Side-chain swaps in a nanobody against acylphosphatase

The target is an acylphosphatase from the Parcubacteria group: MKTRLECVISGKVQGVFFRDFIQERAFELGLTGLVSNRHDGTVSFIAEGEKPQLEKLLVAAQAGPARAEVTNIDMQWLEPIGEFFTFSVVAGRE

The starting binder is a nanobody of 113 residues: QVQLVESGGGLVQPGRSLRLSCAASGYTISGQLVAWYRQAPGKQRELVASILNPESTYYADSVKGRFTISRDNGKNTVYLQMNSLKPEDTAVYYCNVARGNYWGQGTQVTVSS

Structure prediction before any mutation:
């Protein structure tokens, strides 16, 4: 059964290749969605797929890439919309 | 009121074991991403291990094979079993619940001859 996970990740998470890290993990897990930097310094992502794979993405997000420091993750589990065909990085600063 | 209380730290010789506990009150940790972090003097805090469920765990490379994270949802508690302790494991260990960014006060682990 597919589901939807939305996360906002706080900490030292911009300028450390966090979005690329999330996309790579999501692709390996067969998930669709997007990840972006927010103006408040957080990283947000939306992912859809099987719940066990989404759970693995969440654990990976907490670990983050080498230079990241994750201090908070706000998450919501939602019904899938089916709006994504791939997992995209929204362009902008690292 | 949400509280995370770490316990189980202490002074031990290298090669010995300790089991840390993180007991939560005022918050149900079932289904939540819970982590152990550690901070040694003069170093940045680092993620040691985390658990969402038994099949979704993370371990830092420096502790893989030696540390095991687990939870008992009936006791609203997360554990860190630390085997084969080394002097480099010396740190204050903190429990963290990612959602809401709750932290405990920390428990000191010292591994010394």
């Amino acid at each position: 059964m597919k589901t939807r996970l939305e996360c906002v990740i706080s900490g030292k998470v911009q300028g450390v290749f966090f979005r690329d890290f999330i996309q790579e993990r999501a692709f390996e897990l067969g998930l669709t969605g997007l990840v972006s930097n927010r103006h408040d310094g957080t990283v947000s992502f939306i992912a859809e797929g099987e719940k066990p794979q989404l759970e693995k993405l969440l654990v990976a997000a907490q670990a983050g890439p080498a230079r990241a420091e994750v201090t908070n993750i706000d998450m919501q589990w939602l019904e899938p919309i089916g709006e994504f065909f791939t997992f995209s990085v929204v362009a902008g600063r690292e | 009121q949400v509280q995370l209380v770490e316990s189980g730290g202490g002074l031990v010789q290298p090669g010995r074991s300790l089991r840390l506990s993180c007991a939560a009150s005022g918050y149900t940790i079932s289904g939540q991403l819970v982590a152990w972090y550690r901070q040694a003097p003069g170093k940045q805090r680092e993620l040691v291990a985390s658990i969402l469920n038994p099949e979704s765990t993370y371990y830092a490379d420096s502790v893989k094979g030696r540390f095991t994270i687990s939870r008992d949802n009936g006791k609203n508690t997360v554990y860190l079993q630390m085997n084969s302790l080394k002097p480099e494991d010396t740190a204050v260990y903190y429990c963290n619940v990612a959602r809401g960014n709750y932290w405990g006060q920390g428990t000191q682990v010292t591994v010394s001859s």

The site spans a helical stretch of the target (Glu55, Lys56, Leu58, Val59, Gln62, Ala63), a loop (Glu69, Val70) and a strand (Thr71, Asn72, Ile73, Met75). The nanobody meets the helix with CDR1, CDR2 and framework residue Leu47, while CDR3 lies against the strand. Residues are numbered sequentially along each chain, not by an antibody scheme.

All structures and effects on binding here are computed estimates, and none has been tested by experiment. Each design makes one swap in the baseline, the best nanobody so far, and is compared with it.

1. L33Q, in CDR1, is inferior by the score. The nanobody's Leu33 packs against the target's Gln62, but with glutamine the model finds no dependable arrangement of the two proteins. A polar amide may be a poor substitute for leucine's hydrocarbon surface.

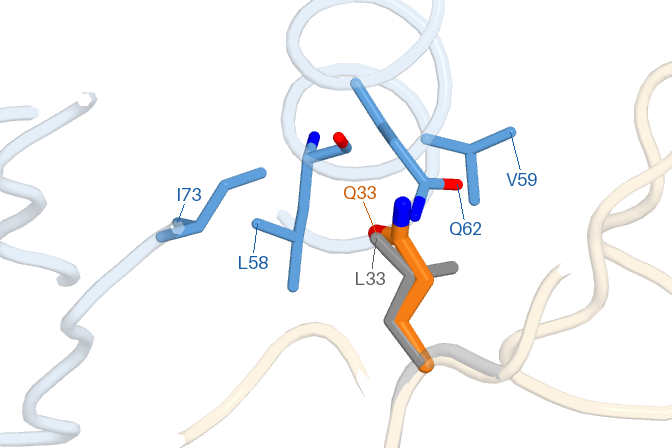
L33Q laid onto the baseline pose near target Leu58, Val59, Gln62 and Ile73, with the old side chain gray, the new one orange and target residues blue. In every panel, a dashed line is a polar contact in that particular model; some don't hold up in repeat predictions, and the text doesn't count them.

2. S50D, in CDR2, gives an inferior score. Ser50 hydrogen-bonds to the target's Gln62, whereas the aspartate design has no reliable pose. Serine can donate or accept a hydrogen bond. Aspartate normally only accepts, and its charge is probably costly to bury here.

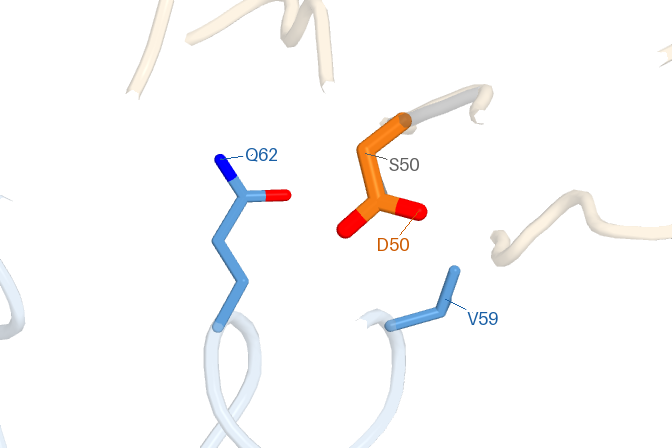
S50D overlaid on the baseline pose beside target Val59 and Gln62.

3. The score rates L33R inferior to the baseline. Leucine's contact with the target's Gln62 gives way to an uncertain placement. Arginine is long and charged, and likely suits this spot beside the helix less well than a compact nonpolar group.

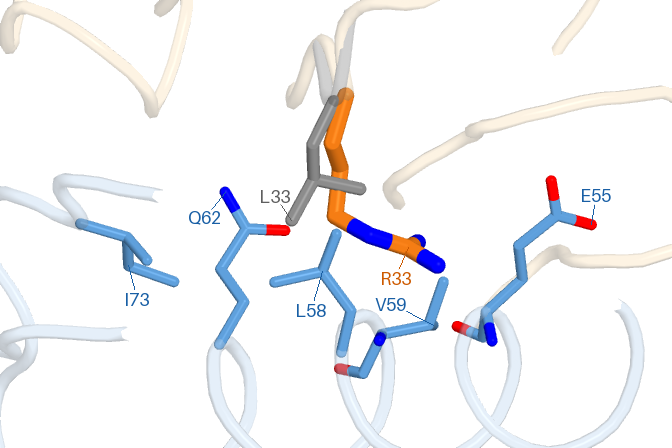
L33R on the baseline pose among target Glu55, Leu58, Val59 and Gln62.

4. L33F is also inferior by the score. Phenylalanine keeps the nonpolar character of the leucine that rests on the target's Gln62, yet the complex cannot be modeled with confidence. Shape therefore seems to matter too, and a rigid ring may not fit.

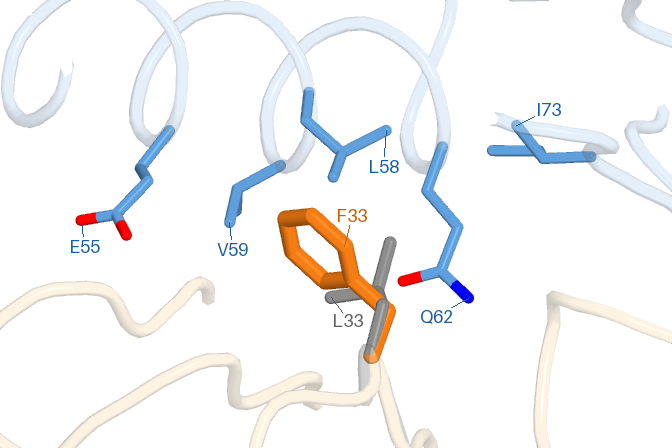
L33F superimposed on the baseline pose near target Leu58, Val59, Gln62 and Ile73.

5. With S56F, in CDR2, the score is inferior. The nanobody's Ser56 only grazes the target's Glu55, Lys56 and Val59, and phenylalanine leaves the pose in doubt. Light contact need not mean there is room for a large side chain.

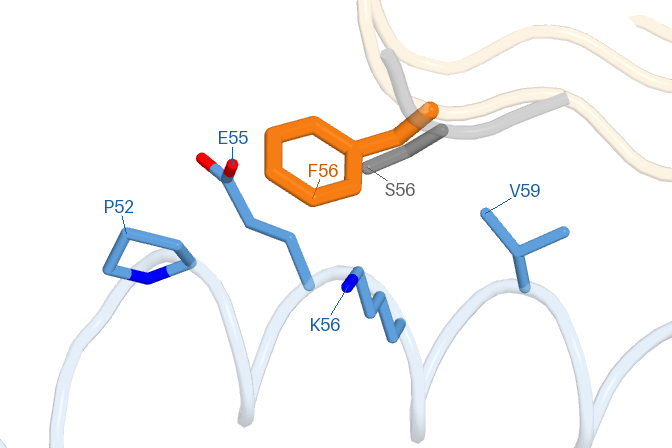
S56F with target Pro52, Glu55, Lys56 and Val59.

6. A35K, in CDR1, ranks as inferior. Ala35 just brushes the target's Gln62, and the lysine design yields no trustworthy complex. Replacing a methyl group with a long, charged chain may crowd the area around that glutamine.

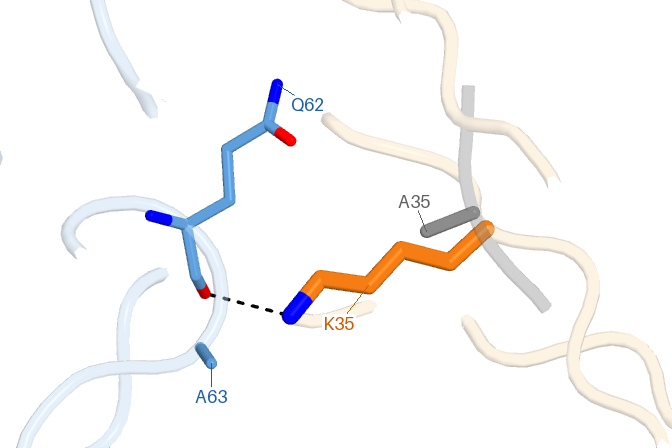
A35K beside target Gln62 and Ala63.

7. S56Y comes out inferior by the score. Serine's faint contacts with the target's Glu55, Lys56 and Val59 are replaced by an unsettled pose. Tyrosine offers a hydroxyl, as serine does, but shares phenylalanine's bulk, which points to size as the difficulty.

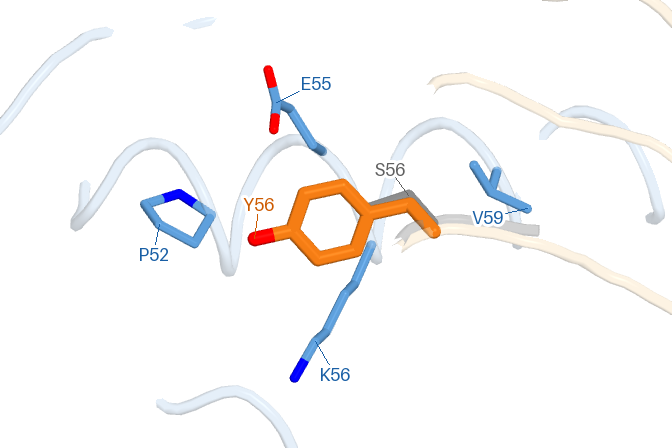
S56Y near target Pro52, Glu55, Lys56 and Val59.

8. N96D, in CDR3, scores as inferior. Asn96 makes only marginal contact with the target's Gln62, so the old contacts do little to explain why the new pose is unreliable. The shape hardly changes, leaving the added charge or lost hydrogen-bond donor as possible causes.

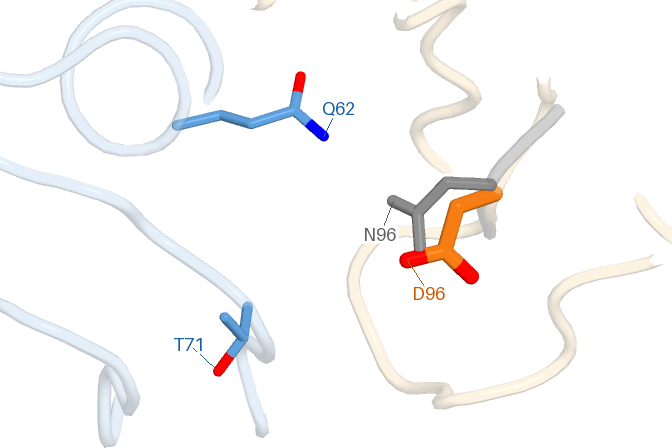
N96D placed on the baseline pose with target Gln62 and Thr71.

9. For S56R, the score is inferior to the baseline's. Serine sits lightly against the target's Glu55, Lys56 and Val59. Arginine could in principle pair with that glutamate, but no convincing pose emerges. Like the aromatic residues, it may simply be too large.

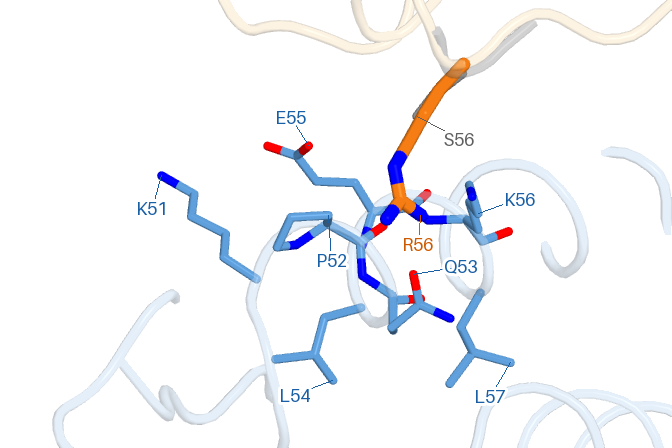
S56R laid onto the baseline pose along the target stretch from Lys51 to Leu57.

10. S50H is inferior by the score. The baseline has a hydrogen bond from Ser50 to the target's Gln62, while the histidine design is not placed reliably. Histidine can form such bonds too, so together with aspartate it suggests a need for serine's small size and short reach.

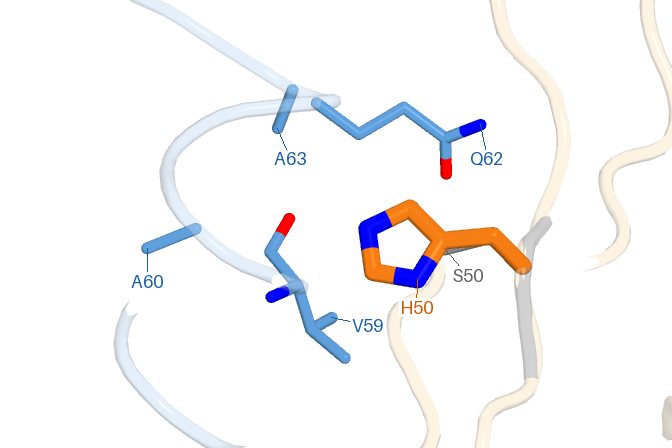
S50H overlaid on the baseline pose near target Val59, Ala60, Gln62 and Ala63.

11. L33E earns an inferior score. Where leucine packs on the target's Gln62, glutamate gives no well-defined complex. Neither a positive nor a negative charge has served here, consistent with a position that favors nonpolar packing.

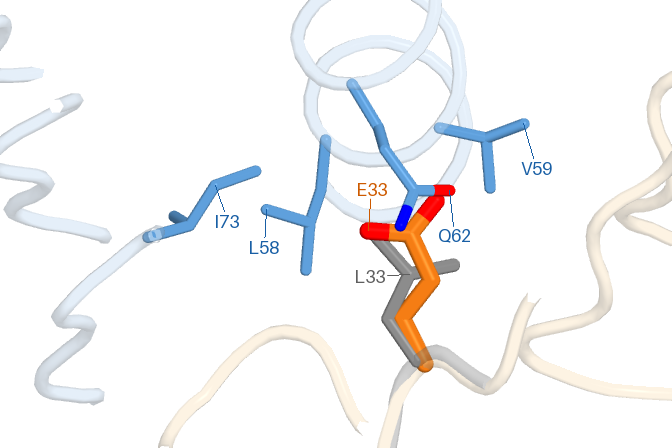
L33E on the baseline pose beside target Leu58, Val59, Gln62 and Ile73.

12. By the score, L52R in CDR2 is inferior. Leu52 lies against the target's Glu55, Leu58 and Val59, and arginine makes the pose uncertain. Any attraction to Glu55 apparently fails to make up for putting a charge against the nonpolar part of this patch.

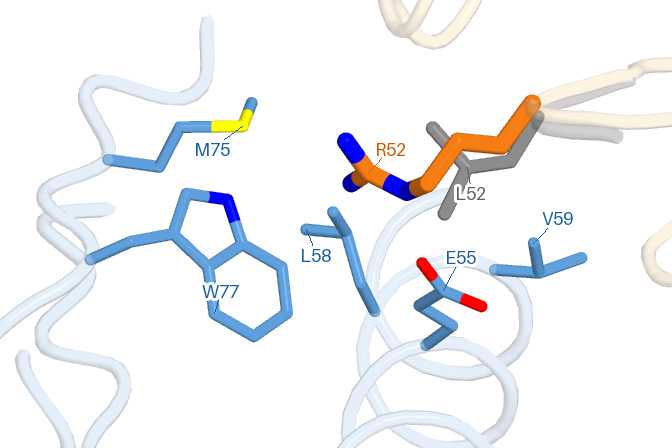
L52R superimposed on the baseline pose near target Glu55, Leu58, Val59 and Met75.

13. N101D, in CDR3, proves inferior by the score. Asn101 packs on the target's Thr71 and Asn72, bonding through its side chain to the Thr71 backbone and through its own backbone to Asn72. The aspartate design lacks a dependable pose, perhaps because a carboxylate cannot donate a hydrogen bond as the amide can.

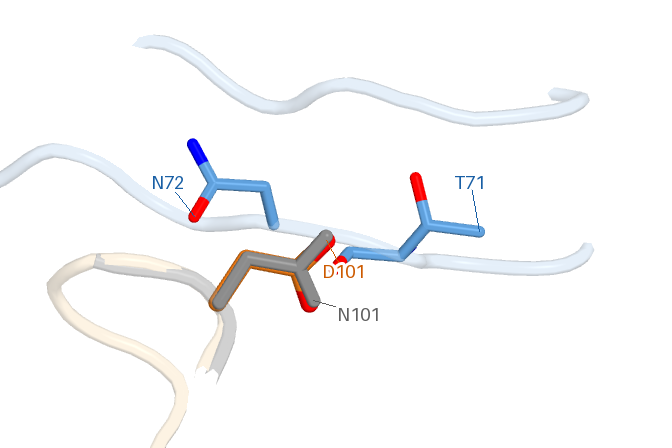
N101D laid onto the baseline pose beside target Thr71 and Asn72.

14. N101I also scores as inferior. Isoleucine has no polar group to reproduce asparagine's bond to the target's Thr71 backbone, and the resulting complex is doubtful. Both swaps at this position suggest that a neutral amide suits the target's strand.

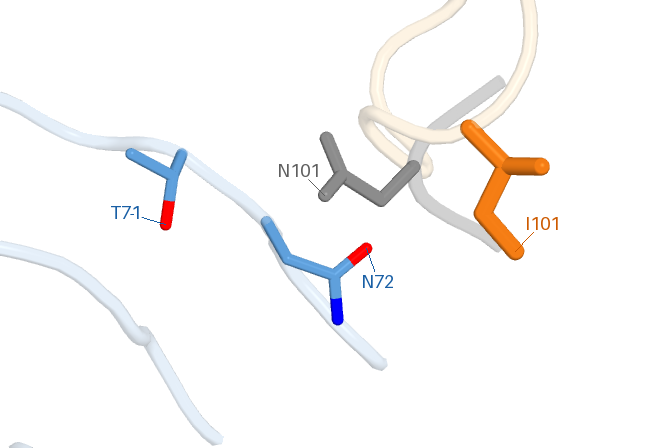
N101I with target Thr71 and Asn72.

15. The score places N53R, in CDR2, as inferior. Asn53 hydrogen-bonds to the target's Glu55. Arginine might seem a natural partner for that acid, but the model cannot settle on a pose. Its longer reach may overshoot a contact that asparagine already makes.

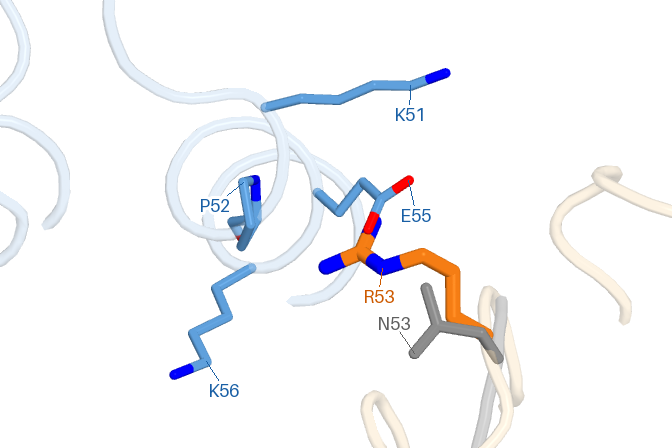
N53R on the baseline pose near target Lys51, Pro52, Glu55 and Lys56.

16. L52I is superior by the score and becomes the baseline. Leucine packs on the target's Glu55, Leu58 and Val59, and isoleucine keeps Glu55 and Val59. In the new model, the nanobody's Leu33 contacts Leu58, and its Ser56 packs on Glu55. Unlike arginine, isoleucine preserves nonpolar character and size. Its branch nearer the backbone may improve the fit, though the contacts alone do not establish why.

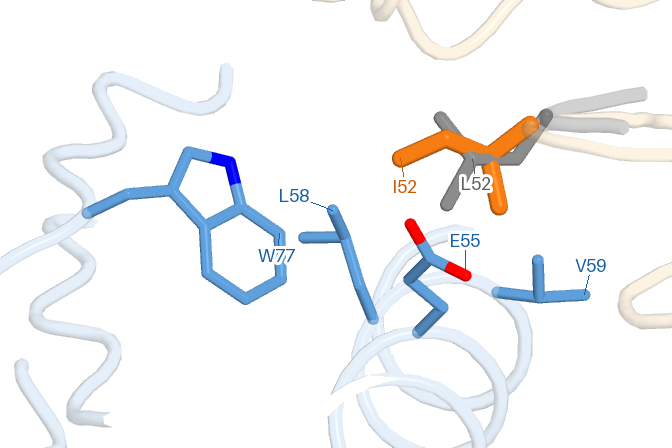
L52I among target Glu55, Leu58, Val59 and Trp77.

17. L33D, made on the Ile52 baseline, is far inferior by the score. Leu33 now packs on both Leu58 and Gln62 of the target, and aspartate leaves no credible pose. A short, charged side chain probably cannot cover that surface. Like the other replacements here, it lacks leucine's combination of shape and nonpolar character.

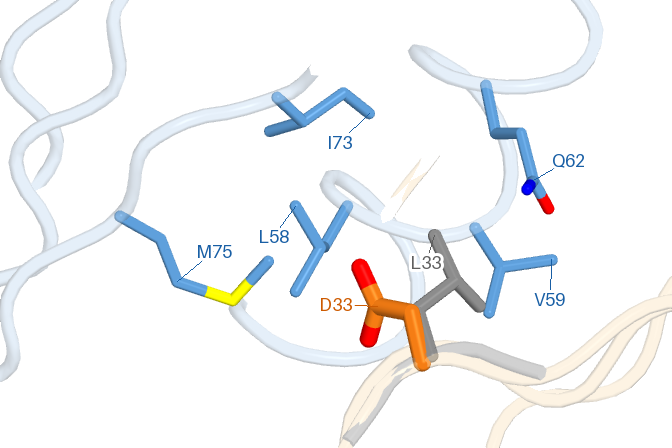
L33D overlaid on the baseline pose near target Leu58, Val59, Gln62 and Ile73.

18. S56A, made on the Ile52 baseline, is far superior by the score and is carried forward. Serine packs on the target's Glu55, whereas alanine packs on the target's Lys56. Its methyl group may rest against the lysine's hydrocarbon stem with no hydroxyl to satisfy. This fits the earlier hint that the position has little room, although the larger residues were tried alongside Leu52.

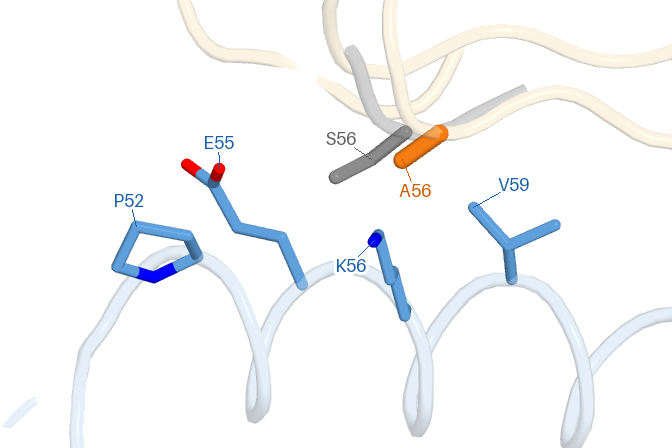
S56A beside target Pro52, Glu55, Lys56 and Val59.

The best design combines L52I and S56A. It is far superior to the starting nanobody by the score, and its interface is predicted with confidence.

Its sequence is: QVQLVESGGGLVQPGRSLRLSCAASGYTISGQLVAWYRQAPGKQRELVASIINPEATYYADSVKGRFTISRDNGKNTVYLQMNSLKPEDTAVYYCNVARGNYWGQGTQVTVSS

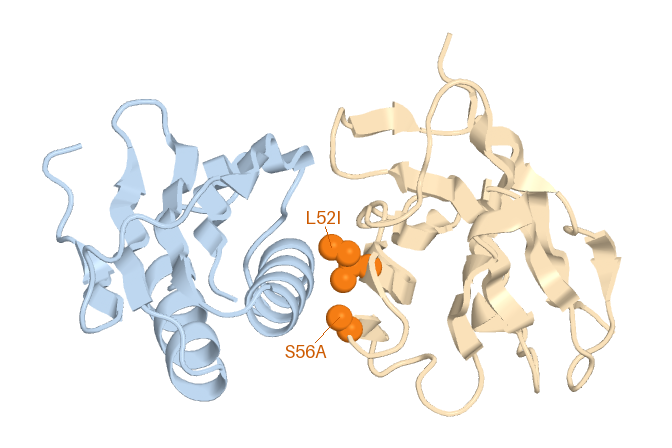
The whole final complex, with the target pale blue, the nanobody pale orange and the side chains that differ from the start as orange spheres.

For this target, the predictions favor compact side chains that fit closely against the helix. On the nanobody, that means leucine at 33 against the target's Leu58 and Gln62, isoleucine at 52 against Glu55 and Val59, and alanine at 56 against Lys56. Short, neutral polar residues supply the hydrogen bonds, Ser50 to the target's Gln62 and Asn53 to its Glu55. The nanobody's Leu47 packs on Gln62 and Ala63, and its Tyr58 on Ala63, though neither was varied.

Along the target's strand, the nanobody's Arg99, also unvaried, packs on Met75, and Asn101 packs on Asn72. Their starting hydrogen bonds do not appear in the final model, so the preference for asparagine at 101 is clearer than the reason for it.

The predictions disfavor polar, charged or aromatic replacements at nanobody position 33, large side chains at 56, and aspartate or histidine at 50. They also argue against lysine at 35, arginine at 52 or 53, aspartate at 96 or 101, and isoleucine at 101. Every added charge scores lower, even near an oppositely charged target residue, and the predicted gains in binding come from small, nonpolar adjustments in CDR2.